# A nanobody against a RelE/ParE family toxin

The target was a type II toxin-antitoxin system RelE/ParE family toxin from the PVC group.

Target sequence: MGLTFVRENANNTNARSVMAAVKVVMYKEDDESVPLLEWLDDVQPRKAIAKCIVLVDLLKQFGPDLHRPHADFLRDGIHELRTHYMSVQYRMLYFFHKQTAVITHGLIKPGKQVLPKEIDLAVQRKKKFEIAPKKHTHEE

Starting nanobody, numbered sequentially rather than by an antibody scheme: EVQLVESGGGQVETGGSLRLSCQASGSSFDDMLFAWFRQRPGKEREFVATIEPDEDDTTYGSSVKGRFTISRDNAKSTVYLQMNSLKPEDTAVYYCYAVNVLGSSWGQGTQVTVSS

This is the structural model for those sequences.
């Protein structure tokens, strides 16, 4: 049932989600707060929230294979999920750790670039997560 | 859960055209993002096109941009992929994918074969 079963299902076209095997979790701070969830609570348009949730599902399905226009690489192991609504540009920053994508936080892009401070924050959270993954994991 | 059934696949010569259909059944068609993905022989799956709910914004993979057009007909609960200027490299199983806040679903796929 173990490795042999997994290999047999990998050859089946219907096993795409199993082969992707990318888990998506949210970064959790030392104080147990979950920055992504707090940010989503503040996003006003319900359609913008819905589009962000759809991006999380796309990340689950495609993992590292998710590219523009829905995702892109920034720097230092930090990637962005990308969407817009009514000319507002929404981003959720994430990184990979083994078979898991970890979303550090969301933001509204104020201009043509994600501000360096937001990327630095994601890098800081990545470092904290890598030291103590279980402590900094929130699962939905 | 929404169920998706693709149709319109088949065999076509290089330079030809096909239109794929994805019939959705169940609720929530209007609030779903739809996409087409494909899996070429021996390759990993790849993104082809998306169409957003409500605003009909579309996006395309680089290998199909300019040749393929995704569209939707909310009245018929159907998503289309118009494939023009087909190449042998477009030979693949094409999958319809739908997602909203309630969840996601894949179709069973439809085979497209482009002969030289």
């Amino acid at each position: 049932m173990g490795l042999t079963f997994v290999r047999e299902n990998a050859n089946n076209t219907n096993a795409r989600s199993v082969m992707a095997a990318v888990k998506v979790v949210m970064y959790k701070e030392d104080d147990e707060s979950v920055p992504l969830l707090e940010w989503l609570d503040d996003v006003q348009p319900r359609k913008a929230i819905a589009k962000c949730i759809v991006l999380v599902d796309l990340l689950k399905q495609f993992g590292p294979d998710l590219h523009r226009p829905h995702a892109d690489f920034l720097r230092d192991g930090i990637h962005e999920l990308r969407t817009h609504y009514m000319s507002v540009q929404y981003r959720m920053l994430y990184f990979f750790h083994k078979q898991t994508a970890v979303i550090t936080h969301g933001l509204i892009k104020p201009g043509k670039q994600v501000l360096p401070k937001e990327i630095d924050l994601a890098v800081q959270r990545k470092k904290k997560f890598e030291i103590a993954p279980k402590k900094h994991t929130h699962e939905e | 859960e929404v169920q998706l059934v693709e149709s319109g696949g088949g065999q076509v010569e290089t330079g030809g055209s096909l239109r794929l259909s994805c019939q959705a059944s169940g609720s929530s068609f209007d609030d779903m993002l739809f996409a087409w993905f494909r899996q070429r022989p021996g390759k990993e799956r790849e993104f082809v096109a998306t169409i957003e709910p409500d605003e009909d914004d579309t996006t395309y993979g680089s290998s199909v941009k300019g040749r393929f057009t995704i569209s939707r007909d909310n009245a018929k609960s159907t998503v289309y992929l118009q494939m023009n200027s087909l190449k042998p490299e477009d030979t693949a199983v094409y999958y319809c994918y739908a997602v909203n806040v309630l969840g996601s679903s894949w179709g069973q796929g439809t085979q497209v074969t482009v002969s030289s």

All structures and binding effects here were computed, not measured.

## CDR3 and the neighbouring loops

Putting Y97D and S104G into the binder's CDR3 lowered its predicted affinity relative to the parent, the best design so far and at this point the starting sequence. The substitutions traded an aromatic ring for a charge and removed a hydroxyl. Neither design docked reliably, so contacts could not explain the drop.

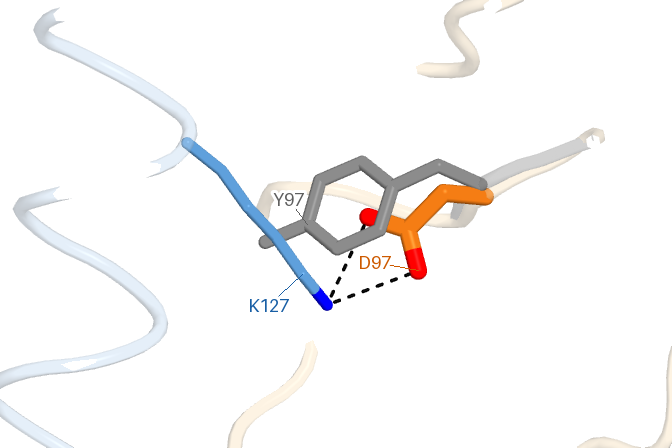
Y97D near target Lys127, with the old binder laid onto the new pose, the old side chain gray, the new one orange and target residues blue. Throughout, dashed lines are the polar contacts of just the one model drawn; the text follows the consensus of the predictions, so the two can differ.

For V99G with L102H, both in CDR3, the prediction was a neutral change. Gly99 grazed target Val54 and His102 found no lasting partner, while the parent offered no dependable pose for comparison. Neither substitution was kept.

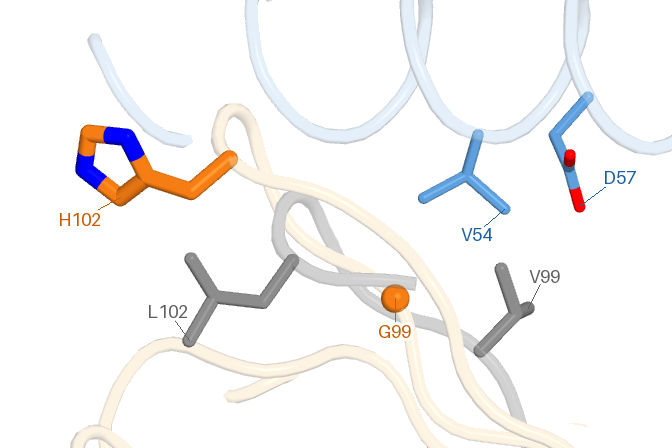
V99G and L102H with target Val54 and Asp57.

Carrying M32Y in CDR1 and D57I in CDR2, the binder was predicted to be no different from the parent. Adding a ring and replacing an acid with a hydrophobic side chain left its placement uncertain, and the parent stayed.

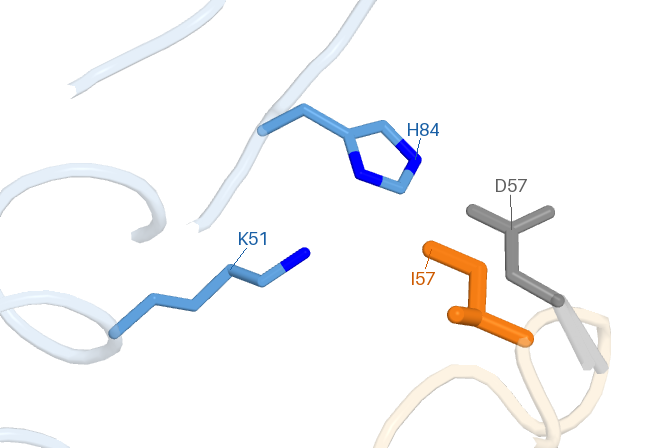
D57I with target Lys51 and His84.

The computed affinity conferred by D54E in CDR2 and Y97S in CDR3 trailed that of the parent. One lengthened an acid and the other removed a ring, but without a trustworthy pose the loss could not be assigned to either.

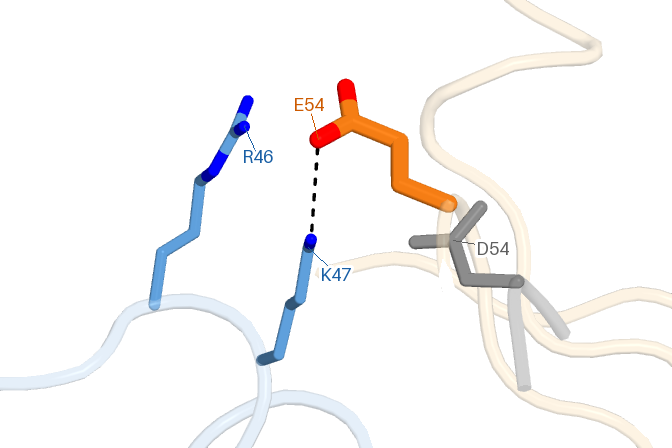
D54E with target Arg46 and Lys47.

Once V99T and N100M were made, the binder was expected to grip the target more loosely than the parent did. CDR3 position 99 became more polar at a similar size, and position 100 more hydrophobic. The docking remained too uncertain to show why this hurt.

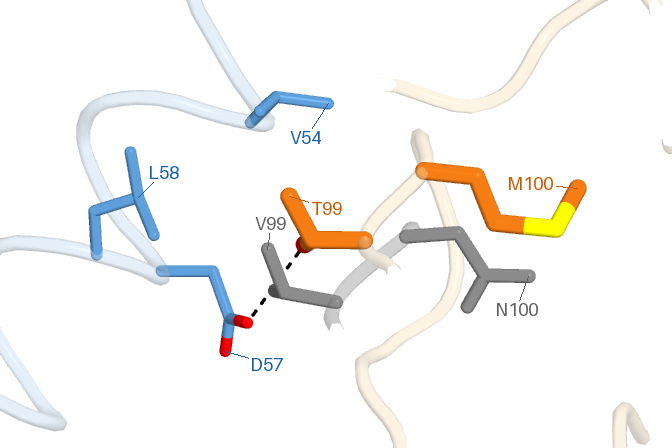
V99T and N100M with target Val54, Asp57 and Leu58.

Here Y97F and V101I kept predicted binding steady. These conservative CDR3 substitutions removed a hydroxyl and added a methylene group, without settling the pose. They were not carried forward.

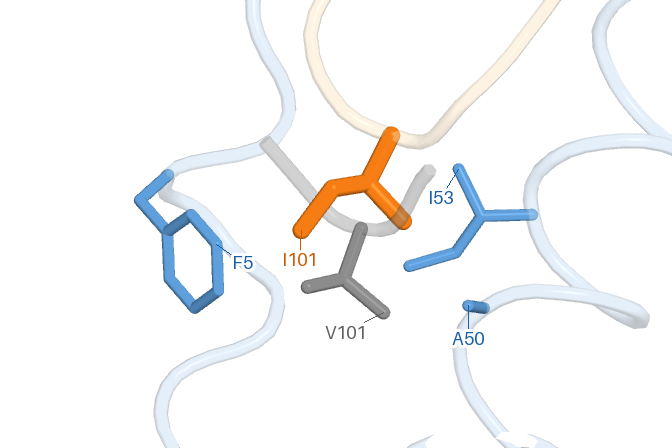
V101I with target Phe5, Ala50 and Ile53.

With T50I and D54H put into CDR2, modelled affinity held. Binder Ile50 rested against target His70, and binder His54 against target Lys47. These contacts brought no evident advantage, and the parent was retained.

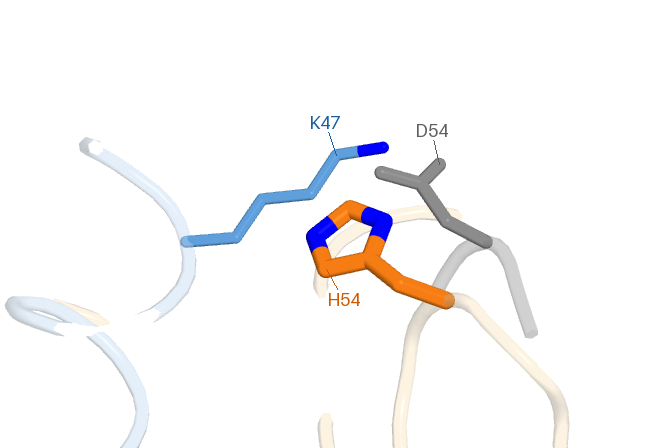
D54H with target Lys47.

For Y97F with N100R, the prediction was a setback, and no reliable pose emerged. Phe97 had been tolerated alongside V101I, which cast suspicion on the long, positive Arg100 in CDR3, although it was never tried alone.

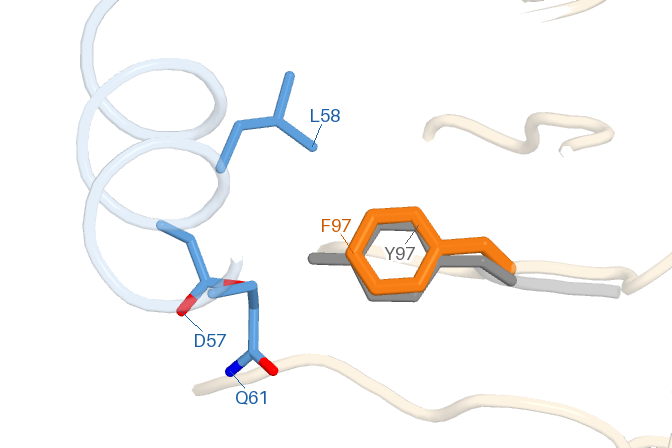
Y97F with target Asp57, Leu58 and Gln61.

## The loops and the target surface around Val54

Carrying L33Y in CDR1 and D57I in CDR2, the binder was predicted to be stronger than the parent, and it became the new parent. Where placement had been uncertain, binder Tyr33 now lay against Val54 on the target's helical surface, while binder Ile57 made no lasting contact. D57I had been neutral alongside M32Y, so a ring covering the hydrophobic valine was the likelier cause, though this was an inference.

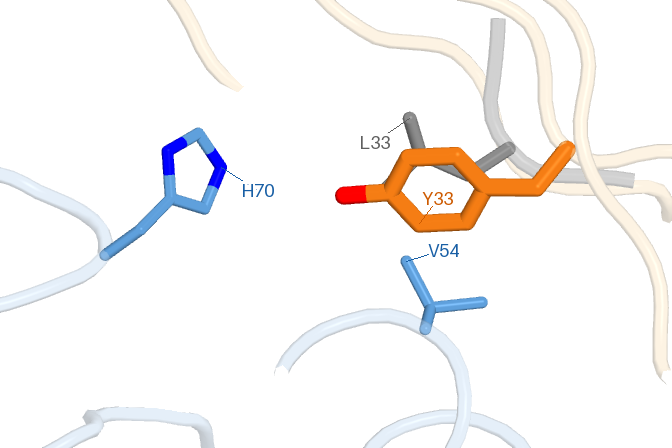
L33Y with target Val54 and His70.

The predicted affinity conferred by F34I in CDR1 and V99G in CDR3 far exceeded that of the parent, and both were kept. Position 34 had no steady target contact before or after. Binder Val99 had pressed against target Val54 and Asp57, whereas Gly99 only brushed Val54. The pose shifted: binder Tyr97 came against Val54, and binder Glu44 and Ser104 gained hydrogen bonds to target His67 and Gln61, respectively.

Removing the valine side chain may have let the surrounding residues seat better. However, V99G had been neutral alongside L102H, so any benefit seemed to depend on context, and F34I could have contributed indirectly.

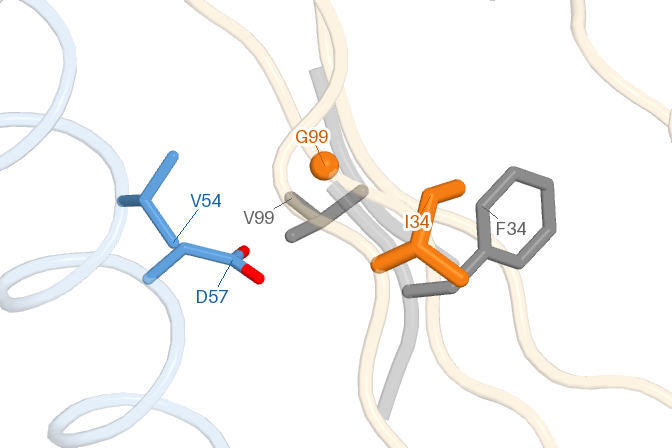
V99G and F34I with target Val54 and Asp57.

Once D54S and Y97R were made, the binder was expected to grip far more loosely than the parent did. In the parent, binder Asp54 formed a salt bridge with target Lys47, while Tyr97 covered target Val54 and Leu58 and hydrogen-bonded to target Asp57. The variant had no dependable pose. Serine could not supply the charge, and arginine probably suited the hydrophobic patch poorly.

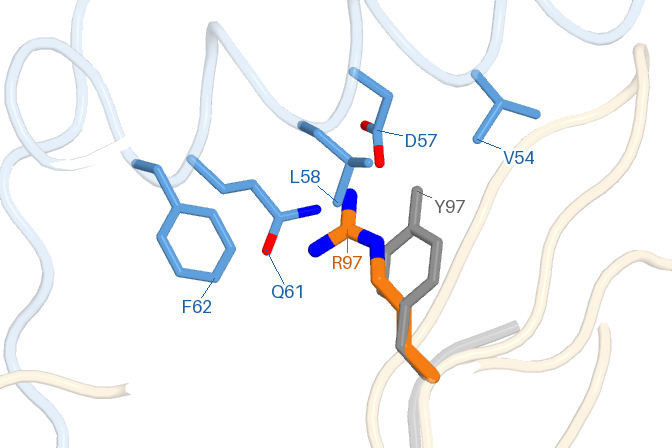
Y97R with target Val54, Asp57, Leu58, Gln61 and Phe62, the variant laid onto the earlier design's pose.

## CDR2 and target Lys47

Here P53M and D54E raised predicted binding, and this variant became the parent. Position 53 made no steady contact as either proline or methionine. Binder Glu54 kept the packing and salt bridge that aspartate had made with target Lys47, in a shifted pose. Longer reach or a loop freed of proline might have helped, but the contacts did not explain the gain, and D54E had earlier been part of a setback with Y97S.

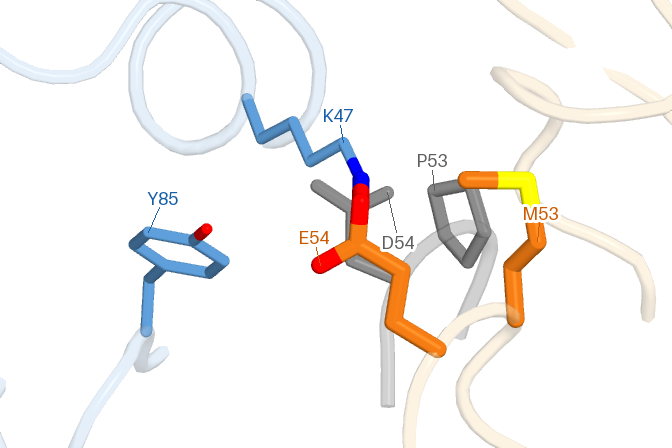
D54E and P53M with target Lys47 and Tyr85.

## The patch around target Val54, Asp57 and Leu58

Putting Y97R and S104N into CDR3 made predicted affinity fall sharply. In the parent, Tyr97 covered target Val54 and Leu58 and bonded to target Asp57, and Ser104 hydrogen-bonded to target Asp57 and Gln61. The variant could not be placed reliably. Both variants containing Arg97 had now fared badly, suggesting that a possible charge pair with Asp57 could not replace the ring.

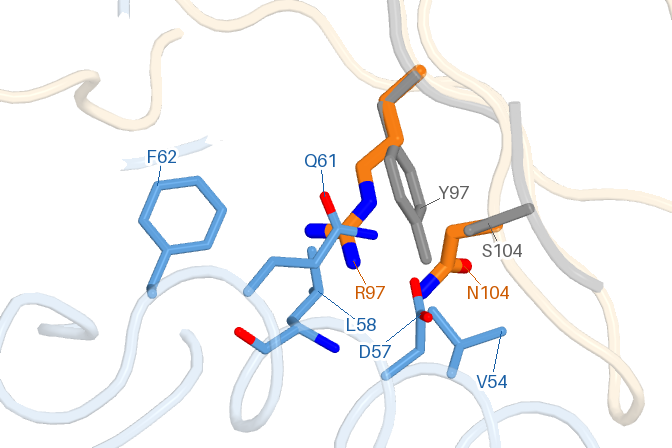
Y97R and S104N with target Val54, Asp57, Leu58, Gln61 and Phe62, the variant laid onto the earlier design's pose.

For Y33L with E54D, both returns to starting residues, the prediction was a large setback. Binder Leu33 still lay against target Val54 but lacked the hydrogen bond that Tyr33 had made to target His70. Binder Asp54 lost the salt bridge and only skimmed target Lys47 and Tyr85. The pose moved, and new packing of binder Trp106 against target Gln61 did not compensate. Aspartate had made that bridge in an earlier parent, so its shorter length was not a full explanation.

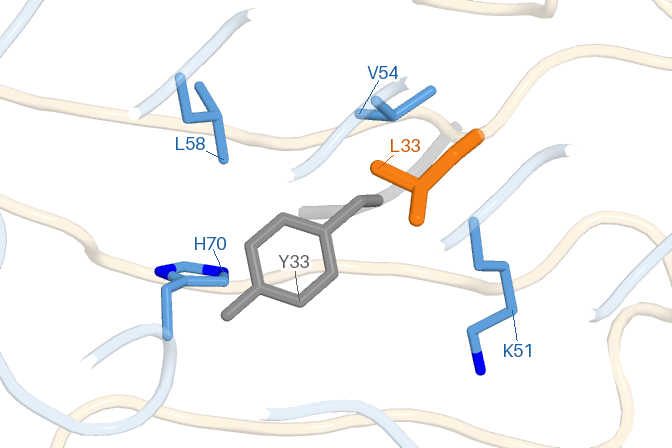
Y33L with target Lys51, Val54, Leu58 and His70.

Carrying D31H in CDR1 and Y97L in CDR3, the binder was predicted to be far weaker than the parent. His31 met target Lys47 more fully than Asp31 had. Leu97, however, only grazed target Leu58, losing the tyrosine's contact with Val54 and its hydrogen bond to Asp57. In the shifted pose, binder Glu52 and Glu55 reached target His84 and Met86, and the Ser104 backbone bonded to target Asp57, yet these gains fell short. Hydrophobicity alone seemed insufficient at position 97.

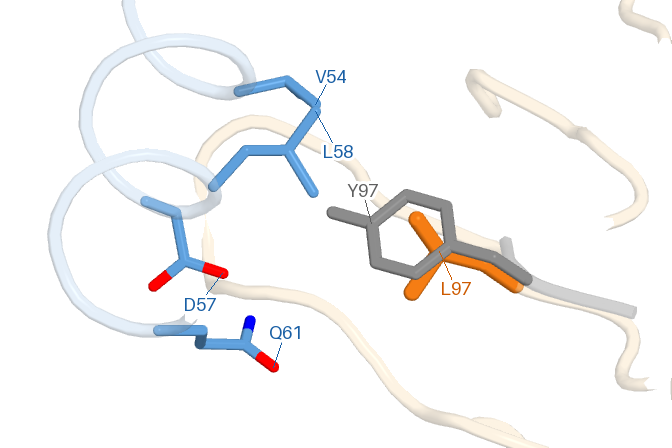
Y97L with target Val54, Asp57, Leu58 and Gln61.

The computed affinity conferred by Y33T and G99T trailed far behind that of the parent, and the pose became uncertain. Threonine at 33 was probably too short to cover target Val54 and reach His70 as tyrosine had. At 99, it put a branched side chain back where glycine had only just met Val54. Either could have caused the loss.

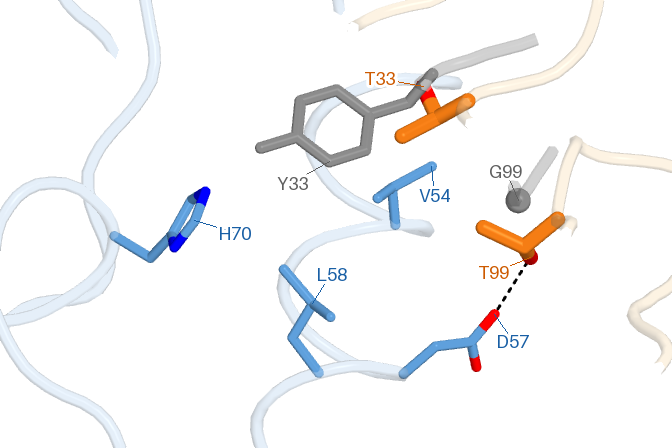
Y33T and G99T with target Val54, Asp57, Leu58 and His70.

Once G99W and N100D were made, the binder was expected to hold the target much more loosely than the parent did. Trp99 spread over target Ala50, Ile53, Val54 and Asp57, while Asp100 lost the light contact that asparagine had with Ile53 and Val54. The pose shifted, separating binder Glu44 from target His67, Tyr97 from Val54, and Val101 from Ala50. The bulky ring appeared to gain its contacts at the expense of others, though the added acid may also have mattered.

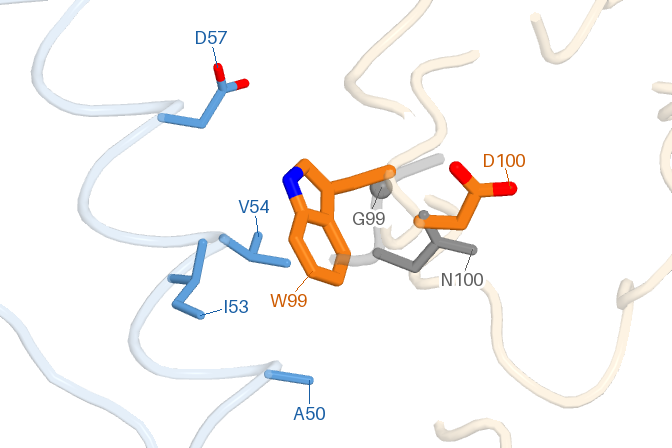
G99W and N100D with target Ala50, Ile53, Val54 and Asp57.

Here E55W in CDR2 and Y97I in CDR3 lowered predicted binding greatly, leaving no reliable pose. Binder Glu55 had only skimmed target Met86, whereas Tyr97 had engaged target Val54, Leu58 and Asp57. Isoleucine offered neither ring nor hydroxyl, making it the likelier cause, but a poor fit of Trp55 could not be excluded.

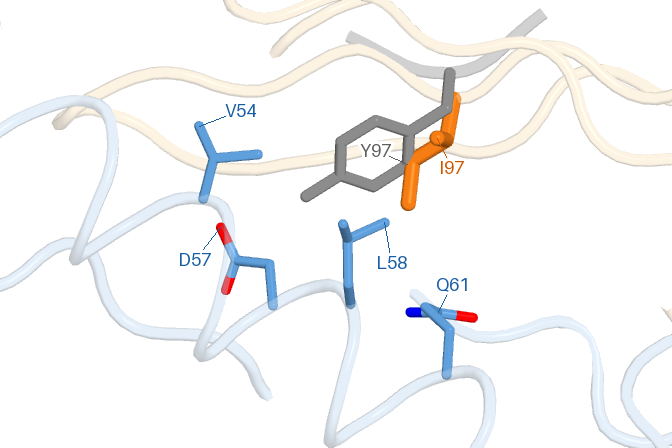
Y97I with target Val54, Asp57, Leu58 and Gln61.

## The whole interface

The best design carried L33Y, F34I, P53M, D54E, D57I and V99G. It had a confidently modelled interface and was predicted to bind far better than the start.

Final sequence: EVQLVESGGGQVETGGSLRLSCQASGSSFDDMYIAWFRQRPGKEREFVATIEMEEDITTYGSSVKGRFTISRDNAKSTVYLQMNSLKPEDTAVYYCYAGNVLGSSWGQGTQVTVSS

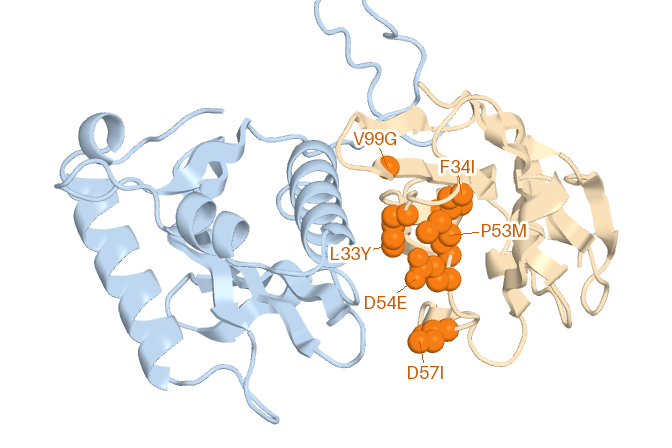
The whole final complex, with the target pale blue, the binder pale orange and side chains that differ from the start as orange spheres.

The predictions favored aromatic rings with polar tips around target Val54. Binder Tyr33 covered that valine and bonded to His70, while Tyr97 covered Val54 and Leu58 and bonded to Asp57. Glycine at 99 appeared to leave room for this arrangement. Nearby, binder Val101 supplied a hydrophobic side chain for target Ala50 and Ile53, and Ser104 a small polar one for Asp57 and Gln61. In CDR2, the acids Glu52 and Glu54 paired with target Lys51 and Lys47, respectively.

The unvaried framework also carried the modelled interface. Binder Phe37, Arg45 and Trp106 gathered around target Phe62, with Trp106 also bonding to Gln61. Binder Phe47 lay against target Pro69 and His70, and Thr59 of CDR2 against Pro69. Binder Glu44 bonded to target His67, despite sitting close to the like charge of Asp65.

Substitutions always came in pairs, so single-position preferences remained inferences. With that caution, the predictions favored keeping both tyrosines and an acid at 54, and avoiding smaller side chains at 33, non-aromatic ones at 97, and branched or bulky ones at 99.